# Recognizing a helix and a strand: a nanobody against an Lrp/AsnC regulator

A surface that mixes aromatic rings, aliphatic patches and charged side chains poses a double problem: a binder must cover the nonpolar parts without stranding polar groups away from water. Here that surface belongs to an archaeal transcriptional regulator of the Lrp/AsnC family, and the binder is a nanobody. Every structure and every effect on binding comes from computation rather than experiment.

Target sequence: MYEAYLQRREAGSTAIGFVLIGTHPTKEKEVYHALLAIKEVVELYPLFGEYDLIAKVEASDYDTIGEIVVSKIRAIEGVRATKTLARMAF

Starting nanobody: EVQLVESGGGLVQPGGSLRLSCAASGFSISNYWMSWVRQAPGKGLEWIGRILFFDTTEYNPSLKSLVTISRDNSKNTLYLQMNSLRAEDTATYYCARGRTAGPDANPLDADYWGQGTTVTVSS

The two are predicted to dock like this:
Amino acid sequence: MYEAYLQRREAGSTAIGFVLIGTHPTKEKEVYHALLAIKEVVELYPLFGEYDLIAKVEASDYDTIGEIVVSKIRAIEGVRATKTLARMAF
Amino acid sequence: EVQLVESGGGLVQPGGSLRLSCAASGFSISNYWMSWVRQAPGKGLEWIGRILFFDTTEYNPSLKSLVTISRDNSKNTLYLQMNSLRAEDTATYYCARGRTAGPDANPLDADYWGQGTTVTVSS
């Protein structure tokens, strides 16, 4: 756990995206478990409303976040839709 | 005010079982990842396990055959069931509220801790 944190900092994770995830009915728990296995997913919360989960994704850049969404998140059986919101820098 | 109050500790014989409770107030335990952590005399903190959303549980691999974490959201209470207790399980047991809810979250990174309840395993 702590070693994974140190490796992430050393890798220079600098981009943060928030991914809204819609699941098919009755698939929320299965999608939740699959998302927990994605190392770039650093926070994961259930939601009420149009989307069922929100994931905070950290990676080296926003292109990599896009690749994670397409290749890892959307690939999960039970994911109906995603919407990615990039964090604004202040 | 957020509070966590552990109870159910005490003296137990080797091989015995014990169920600890953590009563939460000031927040709903259903909205957070919740952890159990212990500290044996003269030792550092050892993470026992946590309960995530959708009642998913994760355990320290060295303890997972001996412990079960559960919660009752209607009573806002977290539980730790311990079985086959050994002298090395003597410790103060704490419940803790996770600061964040993510797979890389440090299980010892909590924003609120209980006062602890002491378990002594001795013949």
């Amino acid at each position: 756990m702590y070693e994974a944190y140190l490796q992430r900092r050393e890798a220079g994770s600098t981009a943060i995206g928030f991914v809204l995830i819609g699941t098919h009915p009755t698939k929320e728990k299965e999608v939740y478990h699959a998302l927990l296995a994605i190392k770039e997913v650093v926070e994961l919360y259930p939601l009420f409303g149009e989307y069922d989960l929100i994931a905070k994704v950290e990676a080296s850049d926003y292109d990599t976040i896009g690749e994670i969404v397409v290749s890892k998140i959307r690939a999960i059986e039970g994911v109906r839709a995603t919407k990615t919101l990039a964090r604004m820098a202040f | 005010e957020v509070q966590l109050v552990e109870s159910g500790g005490g003296l137990v014989q080797p091989g015995g079982s014990l169920r600890l409770s953590c009563a939460a107030s000031g927040f709903s335990i259903s909205n957070y990842w919740m952890s159990w952590v212990r500290q044996a005399p003269g030792k550092g903190l050892e993470w026992i396990g946590r309960i995530l959303f959708f009642d998913t549980t994760e355990y320290n691999p060295s303890l997972k055959s001996l412990v079960t974490i559960s919660r009752d959201n209607s009573k806002n209470t977290l539980y730790l069931q311990m079985n086959s207790l050994r002298a090395e399980d003597t410790a103060t047991y704490y419940c803790a509220r996770g600061r964040t809810a993510g797979p890389d979250a440090n299980p010892l990174d909590a924003d609120y801790w209980g006062q602890g309840t002491t378990v002594t395993v001795s013949s």

Residues are numbered sequentially along each chain, not by an antibody scheme. At the start, the binder's Trp33 in CDR1 and Leu52, Phe53, Phe54 and Thr56 in CDR2 meet a target helix bearing Tyr32, His33 and Leu36. CDR3 lies along the target strand around Leu44, and its Asp104 forms a salt bridge with the target's Arg8. Each variant is built on, and compared with, the best design so far, called the working design.

## The helix face

The first variant, T56L, is predicted to come out ahead of the starting design. The binder's Thr56 contacts only the target's His33, to which it hydrogen-bonds. Leucine gives up that bond but spreads across Lys29, Tyr32 and His33, while the binder's Leu52 slips off target Leu36. Broader nonpolar coverage probably outweighs these losses, and the swap is kept.

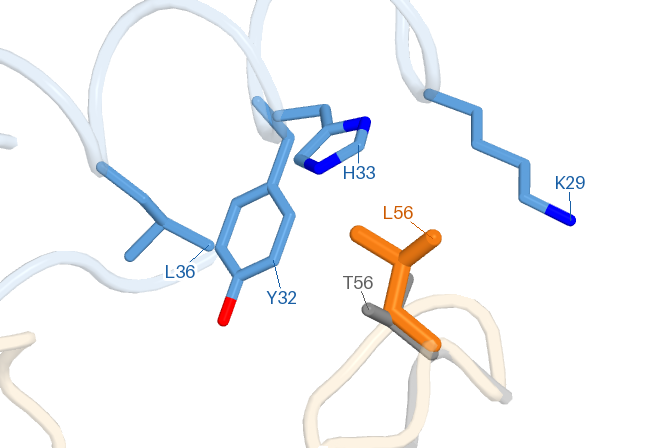
T56L beside target Lys29, Tyr32, His33 and Leu36, with the old side chain gray, the new one orange and target residues blue. Here and below, any dashes link polar atoms that lie close in one sampled model; the description keeps to bonds found in a majority of the models.

## CDR3 along the strand and its flank

With A101M, the complex is expected to form about as readily as before. Either residue at this CDR3 position makes a backbone-to-backbone hydrogen bond with the target's Leu44 and rests against Tyr45. The longer chain finds no new partner, and alanine stays.

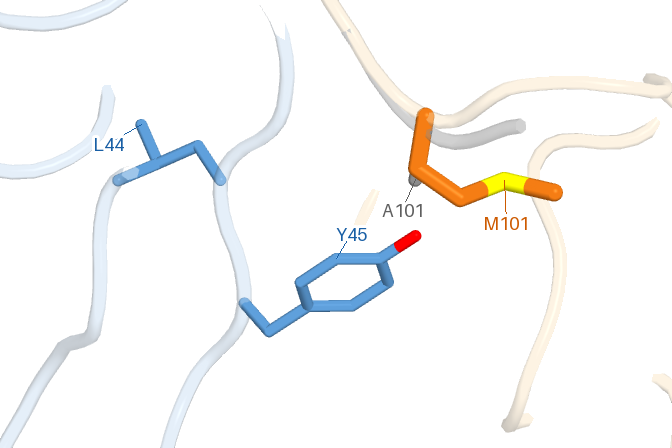
A101M beside target Leu44 and Tyr45.

Adding A101N and P103L together makes predicted binding far weaker. The swaps put a polar amide beside the target's Tyr45 and remove a proline that covers its Leu36, Val41 and Val42. The variant cannot be placed reliably on the target, and this pair alone cannot apportion the loss. Neither swap is kept.

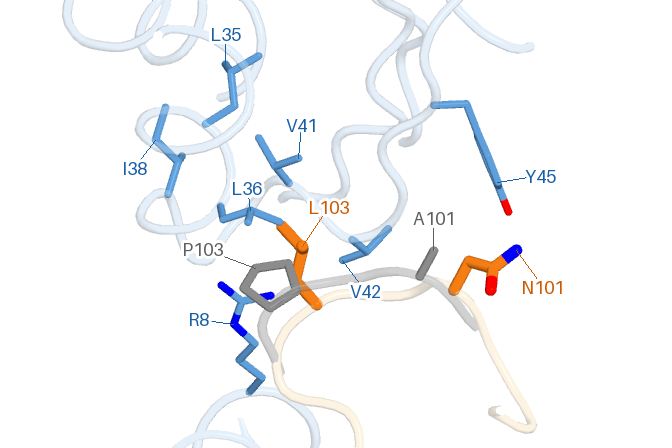
A101N and P103L, with target residues including Leu36, Val41, Val42 and Tyr45.

Owing to A101K, the modelled complex weakens sharply. Alanine sits against the target's Tyr45, whereas lysine yields no trustworthy bound structure. The cost of drawing a charge out of water is one possible reason, and the swap is dropped.

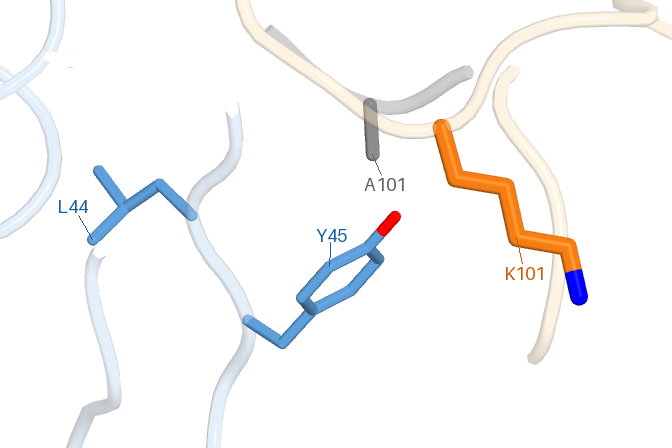
A101K near target Leu44 and Tyr45.

Versus the working design, D104Q is predicted to bind better. Despite its initial salt bridge, the binder's Asp104 now only grazes the target's Arg8, Lys39 and residues near the N-terminus. Glutamine settles against Lys39, and its longer, neutral side chain may be easier to bury partly than a poorly paired carboxylate. It joins the working design.

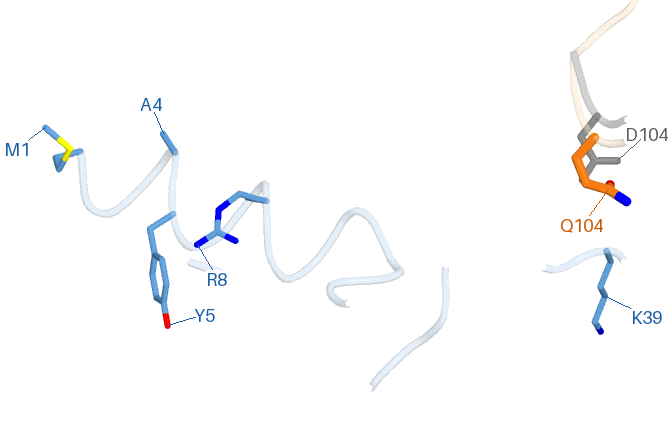
D104Q among target Met1, Ala4, Tyr5, Arg8 and Lys39.

When A101M is tried again, now alongside Gln104, computation places it above the working design. The backbone bond to the target's Leu44 and the contact with Tyr45 persist. A flexible thioether suits an aromatic neighbour, but the contacts do not explain why it helps only in this background. Met101 is carried forward.

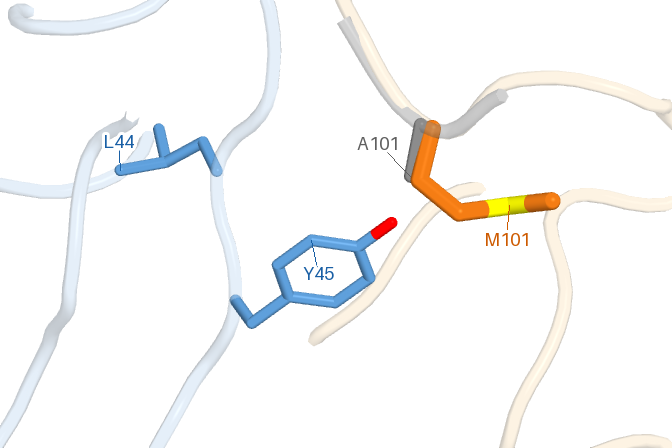
A101M in the Gln104 background, beside target Leu44 and Tyr45.

## Side chains facing Tyr32, Leu36 and Tyr45 of the target

If L56D is introduced, it is expected to fall far behind the working design. Aspartate hydrogen-bonds to the target's His33, and the backbone of binder Phe53 gains a bond to Tyr32, but leucine's packing across the helix disappears. The new bonds apparently cannot pay for lost coverage and a partly buried charge. Leucine remains.

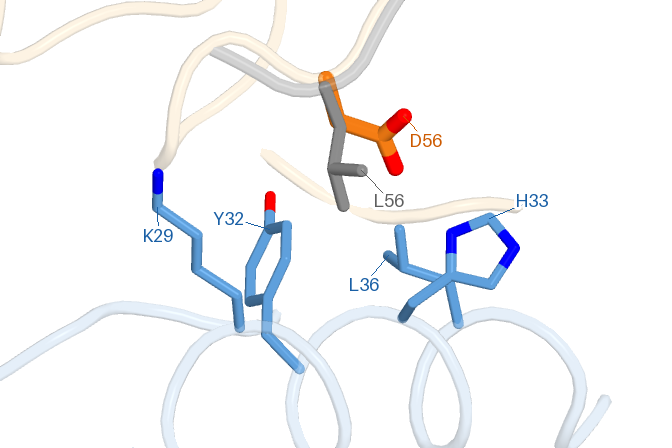
L56D facing target Lys29, Tyr32, His33 and Leu36.

If the binder undergoes P103L alone, the complex is predicted to form far less readily. Pro103 lies against the target's Leu36 and Val41, while the leucine variant has no dependable bound arrangement. Since both residues are nonpolar, proline's compact shape or its restraint of the loop probably matters. It is retained.

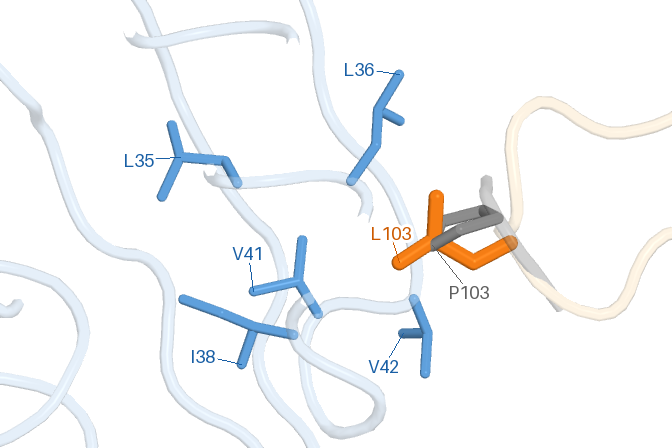
P103L near target Leu35, Leu36, Ile38, Val41 and Val42.

Adding F54L makes computed binding much weaker. In CDR2, Phe54 spans the target's helix and strands, touching Glu28, Lys29, Tyr32, Pro46 and Leu53. Leucine's contacts are uncertain, but its smaller side chain plausibly fails to fill that space. Phenylalanine stays.

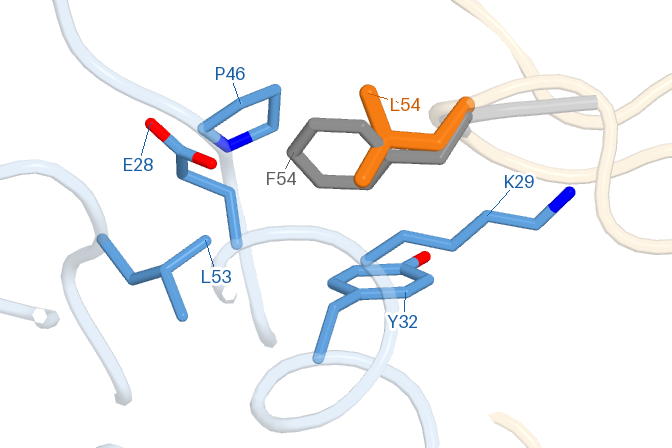
F54L laid onto the earlier design's pose, with target Glu28, Lys29, Tyr32, Pro46 and Leu53.

With M101F, the modelled complex weakens greatly. Phenylalanine preserves the backbone bond to the target's Leu44 and the contact with Tyr45, but the binder's neighbouring Thr100 loses touch with target Glu43. A rigid ring may disturb the loop where methionine can bend to fit. The swap is set aside.

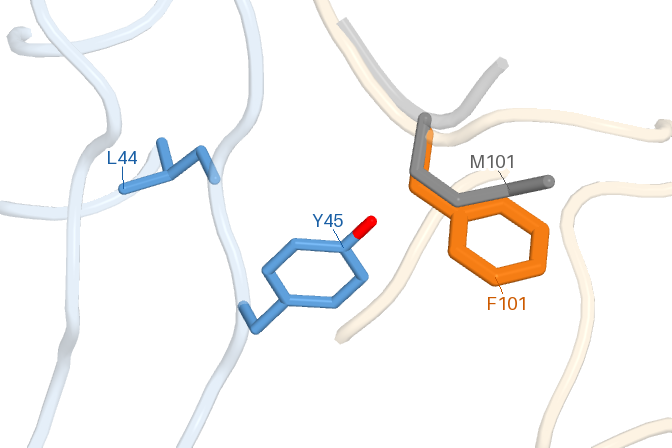
M101F beside target Leu44 and Tyr45.

Compared with the working design, L56V is expected to bind worse. Valine still meets the target's Lys29 and Tyr32 but not His33, presumably because it is one carbon shorter. Renewed contact between binder Leu52 and target Leu36 does not make up the difference, so Leu56 stays.

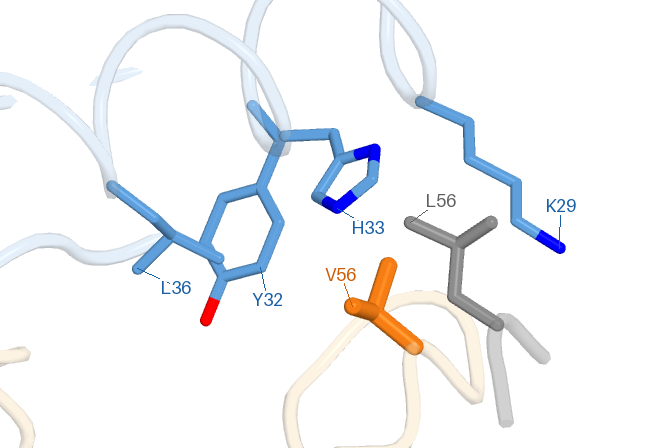
L56V facing target Lys29, Tyr32, His33 and Leu36.

For F54I, the prediction falls far below the working design. No reliable structure shows what replaces the ring's contacts between the target's Tyr32 and Pro46. Together with the leucine result, this suggests that the site needs size or flatness as well as hydrophobicity. Phe54 is retained.

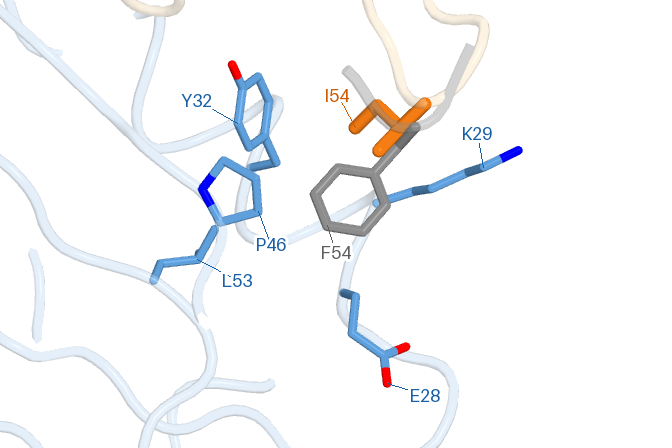
F54I among target Glu28, Lys29, Tyr32, Pro46 and Leu53.

## In and around the contact loops

If E58D and G98A are made together, the variant is predicted to come out ahead. Neither position 58 in CDR2 nor position 98 in CDR3 holds a lasting target contact before or after, and binder Pro103 loses its contact with target Val41. The contacts therefore do not explain the gain. An effect on loop shape is possible, but neither swap can be credited alone. Both are kept.

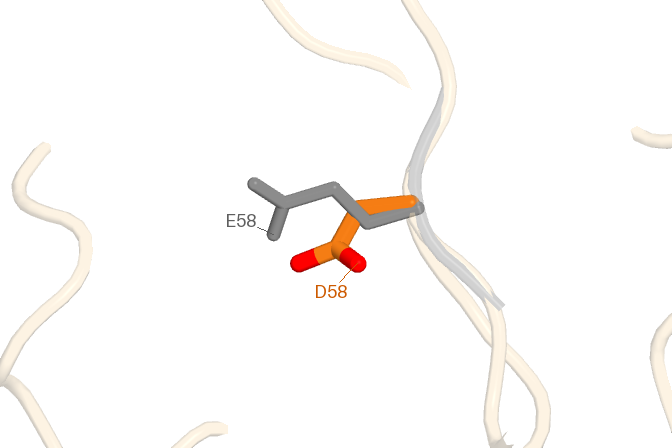
E58D, with the old binder laid onto the new pose and no target residue near enough to draw.

After M101Y, the complex is expected to form far less readily. Tyrosine keeps methionine's contacts with the target's Leu44 and Tyr45, and binder Pro103 regains Val41, but binder Thr100 again parts from Glu43. The echo of phenylalanine suggests that rings fit poorly here. Methionine remains.

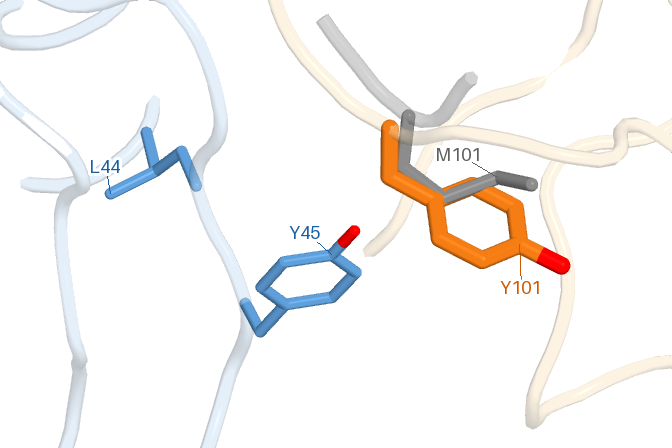
M101Y beside target Leu44 and Tyr45.

Adding L52Y makes predicted binding weaker. The binder's Leu52 only brushes the target's Tyr32 and Leu36. Tyrosine leans fully on Leu36, yet the contact between binder Thr100 and target Glu43 is lost. Extra bulk in CDR2 may shift how CDR3 sits, and the swap is not adopted.

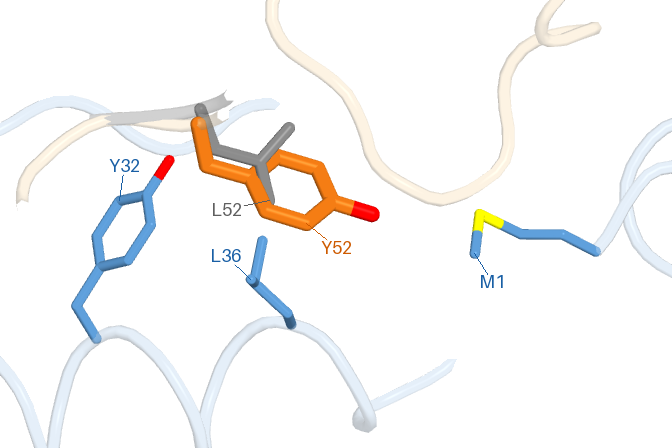
L52Y near target Met1, Tyr32 and Leu36.

Owing to G102S and Q104R together, the computed complex weakens. Where glycine barely reaches the target, Ser102 hydrogen-bonds to the backbone of its Val42. Gln104 by now touches the target's Lys39 and hydrogen-bonds to Arg8. Arginine leaves Arg8, bonds to the backbones of Leu36, Ile38 and Lys39, and lies against Lys39 and Val42, while binder Thr100 loses Glu43. Charge repulsion or lost glycine flexibility could offset the added bonds, but the two effects cannot be separated. Neither swap is kept.

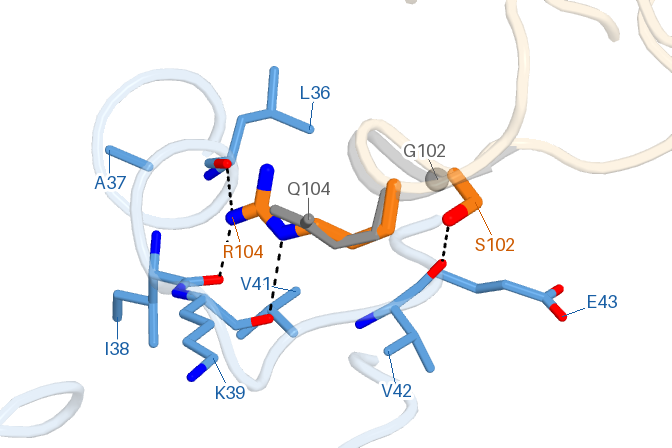
G102S and Q104R, with target residues including Leu36, Ile38, Lys39, Val42 and Glu43.

Versus the working design, L56I is predicted to bind about equally well. Isoleucine covers the same target residues as leucine, Lys29, Tyr32 and His33, suggesting that nonpolar reach matters more here than the position of the branch. Leucine stays.

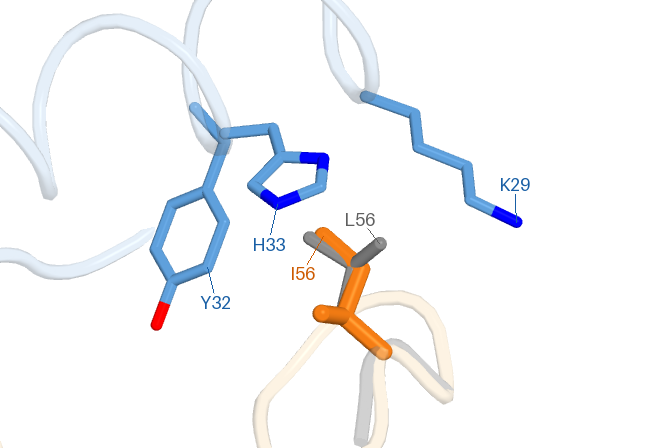
L56I facing target Lys29, Tyr32 and His33.

## The whole interface

The best design of the series carries T56L, E58D, G98A, A101M and D104Q. It is predicted to bind far better than the start, with a confidently modelled interface.

Final nanobody: EVQLVESGGGLVQPGGSLRLSCAASGFSISNYWMSWVRQAPGKGLEWIGRILFFDLTDYNPSLKSLVTISRDNSKNTLYLQMNSLRAEDTATYYCARARTMGPQANPLDADYWGQGTTVTVSS

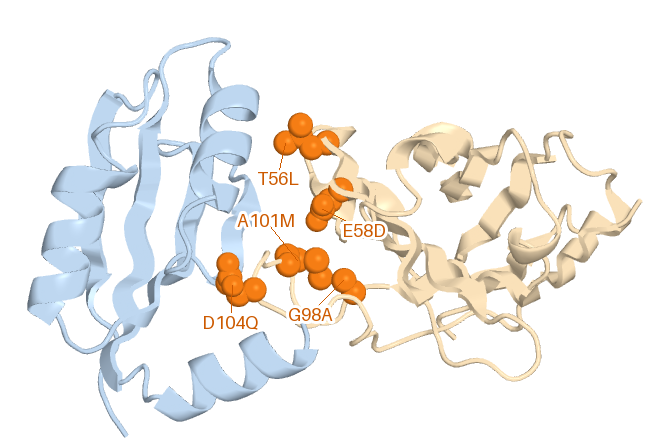
The final complex, with the target pale blue, the binder pale orange and side chains that differ from the start as orange spheres.

On the target's helix, the predictions favor broad nonpolar coverage: phenylalanine at binder position 54 and leucine or isoleucine at 56. The binder's Trp33 and Phe53 also engage target Tyr32, though neither is varied. Along the strand, they favor a flexible methionine at 101, its backbone bonded to target Leu44, with Thr100 against target Glu43 and Pro103 against target Leu36. Neutral glutamine is preferred to aspartate at 104, and Asp58 and Ala98 are favored as a pair.

The predictions disfavor smaller aliphatic residues at 54, valine or a negative charge at 56, tyrosine at 52, rings or lysine at 101, and leucine at 103. On this surface, extra hydrogen bonds appear to be a poor trade whenever they come at the expense of existing packing.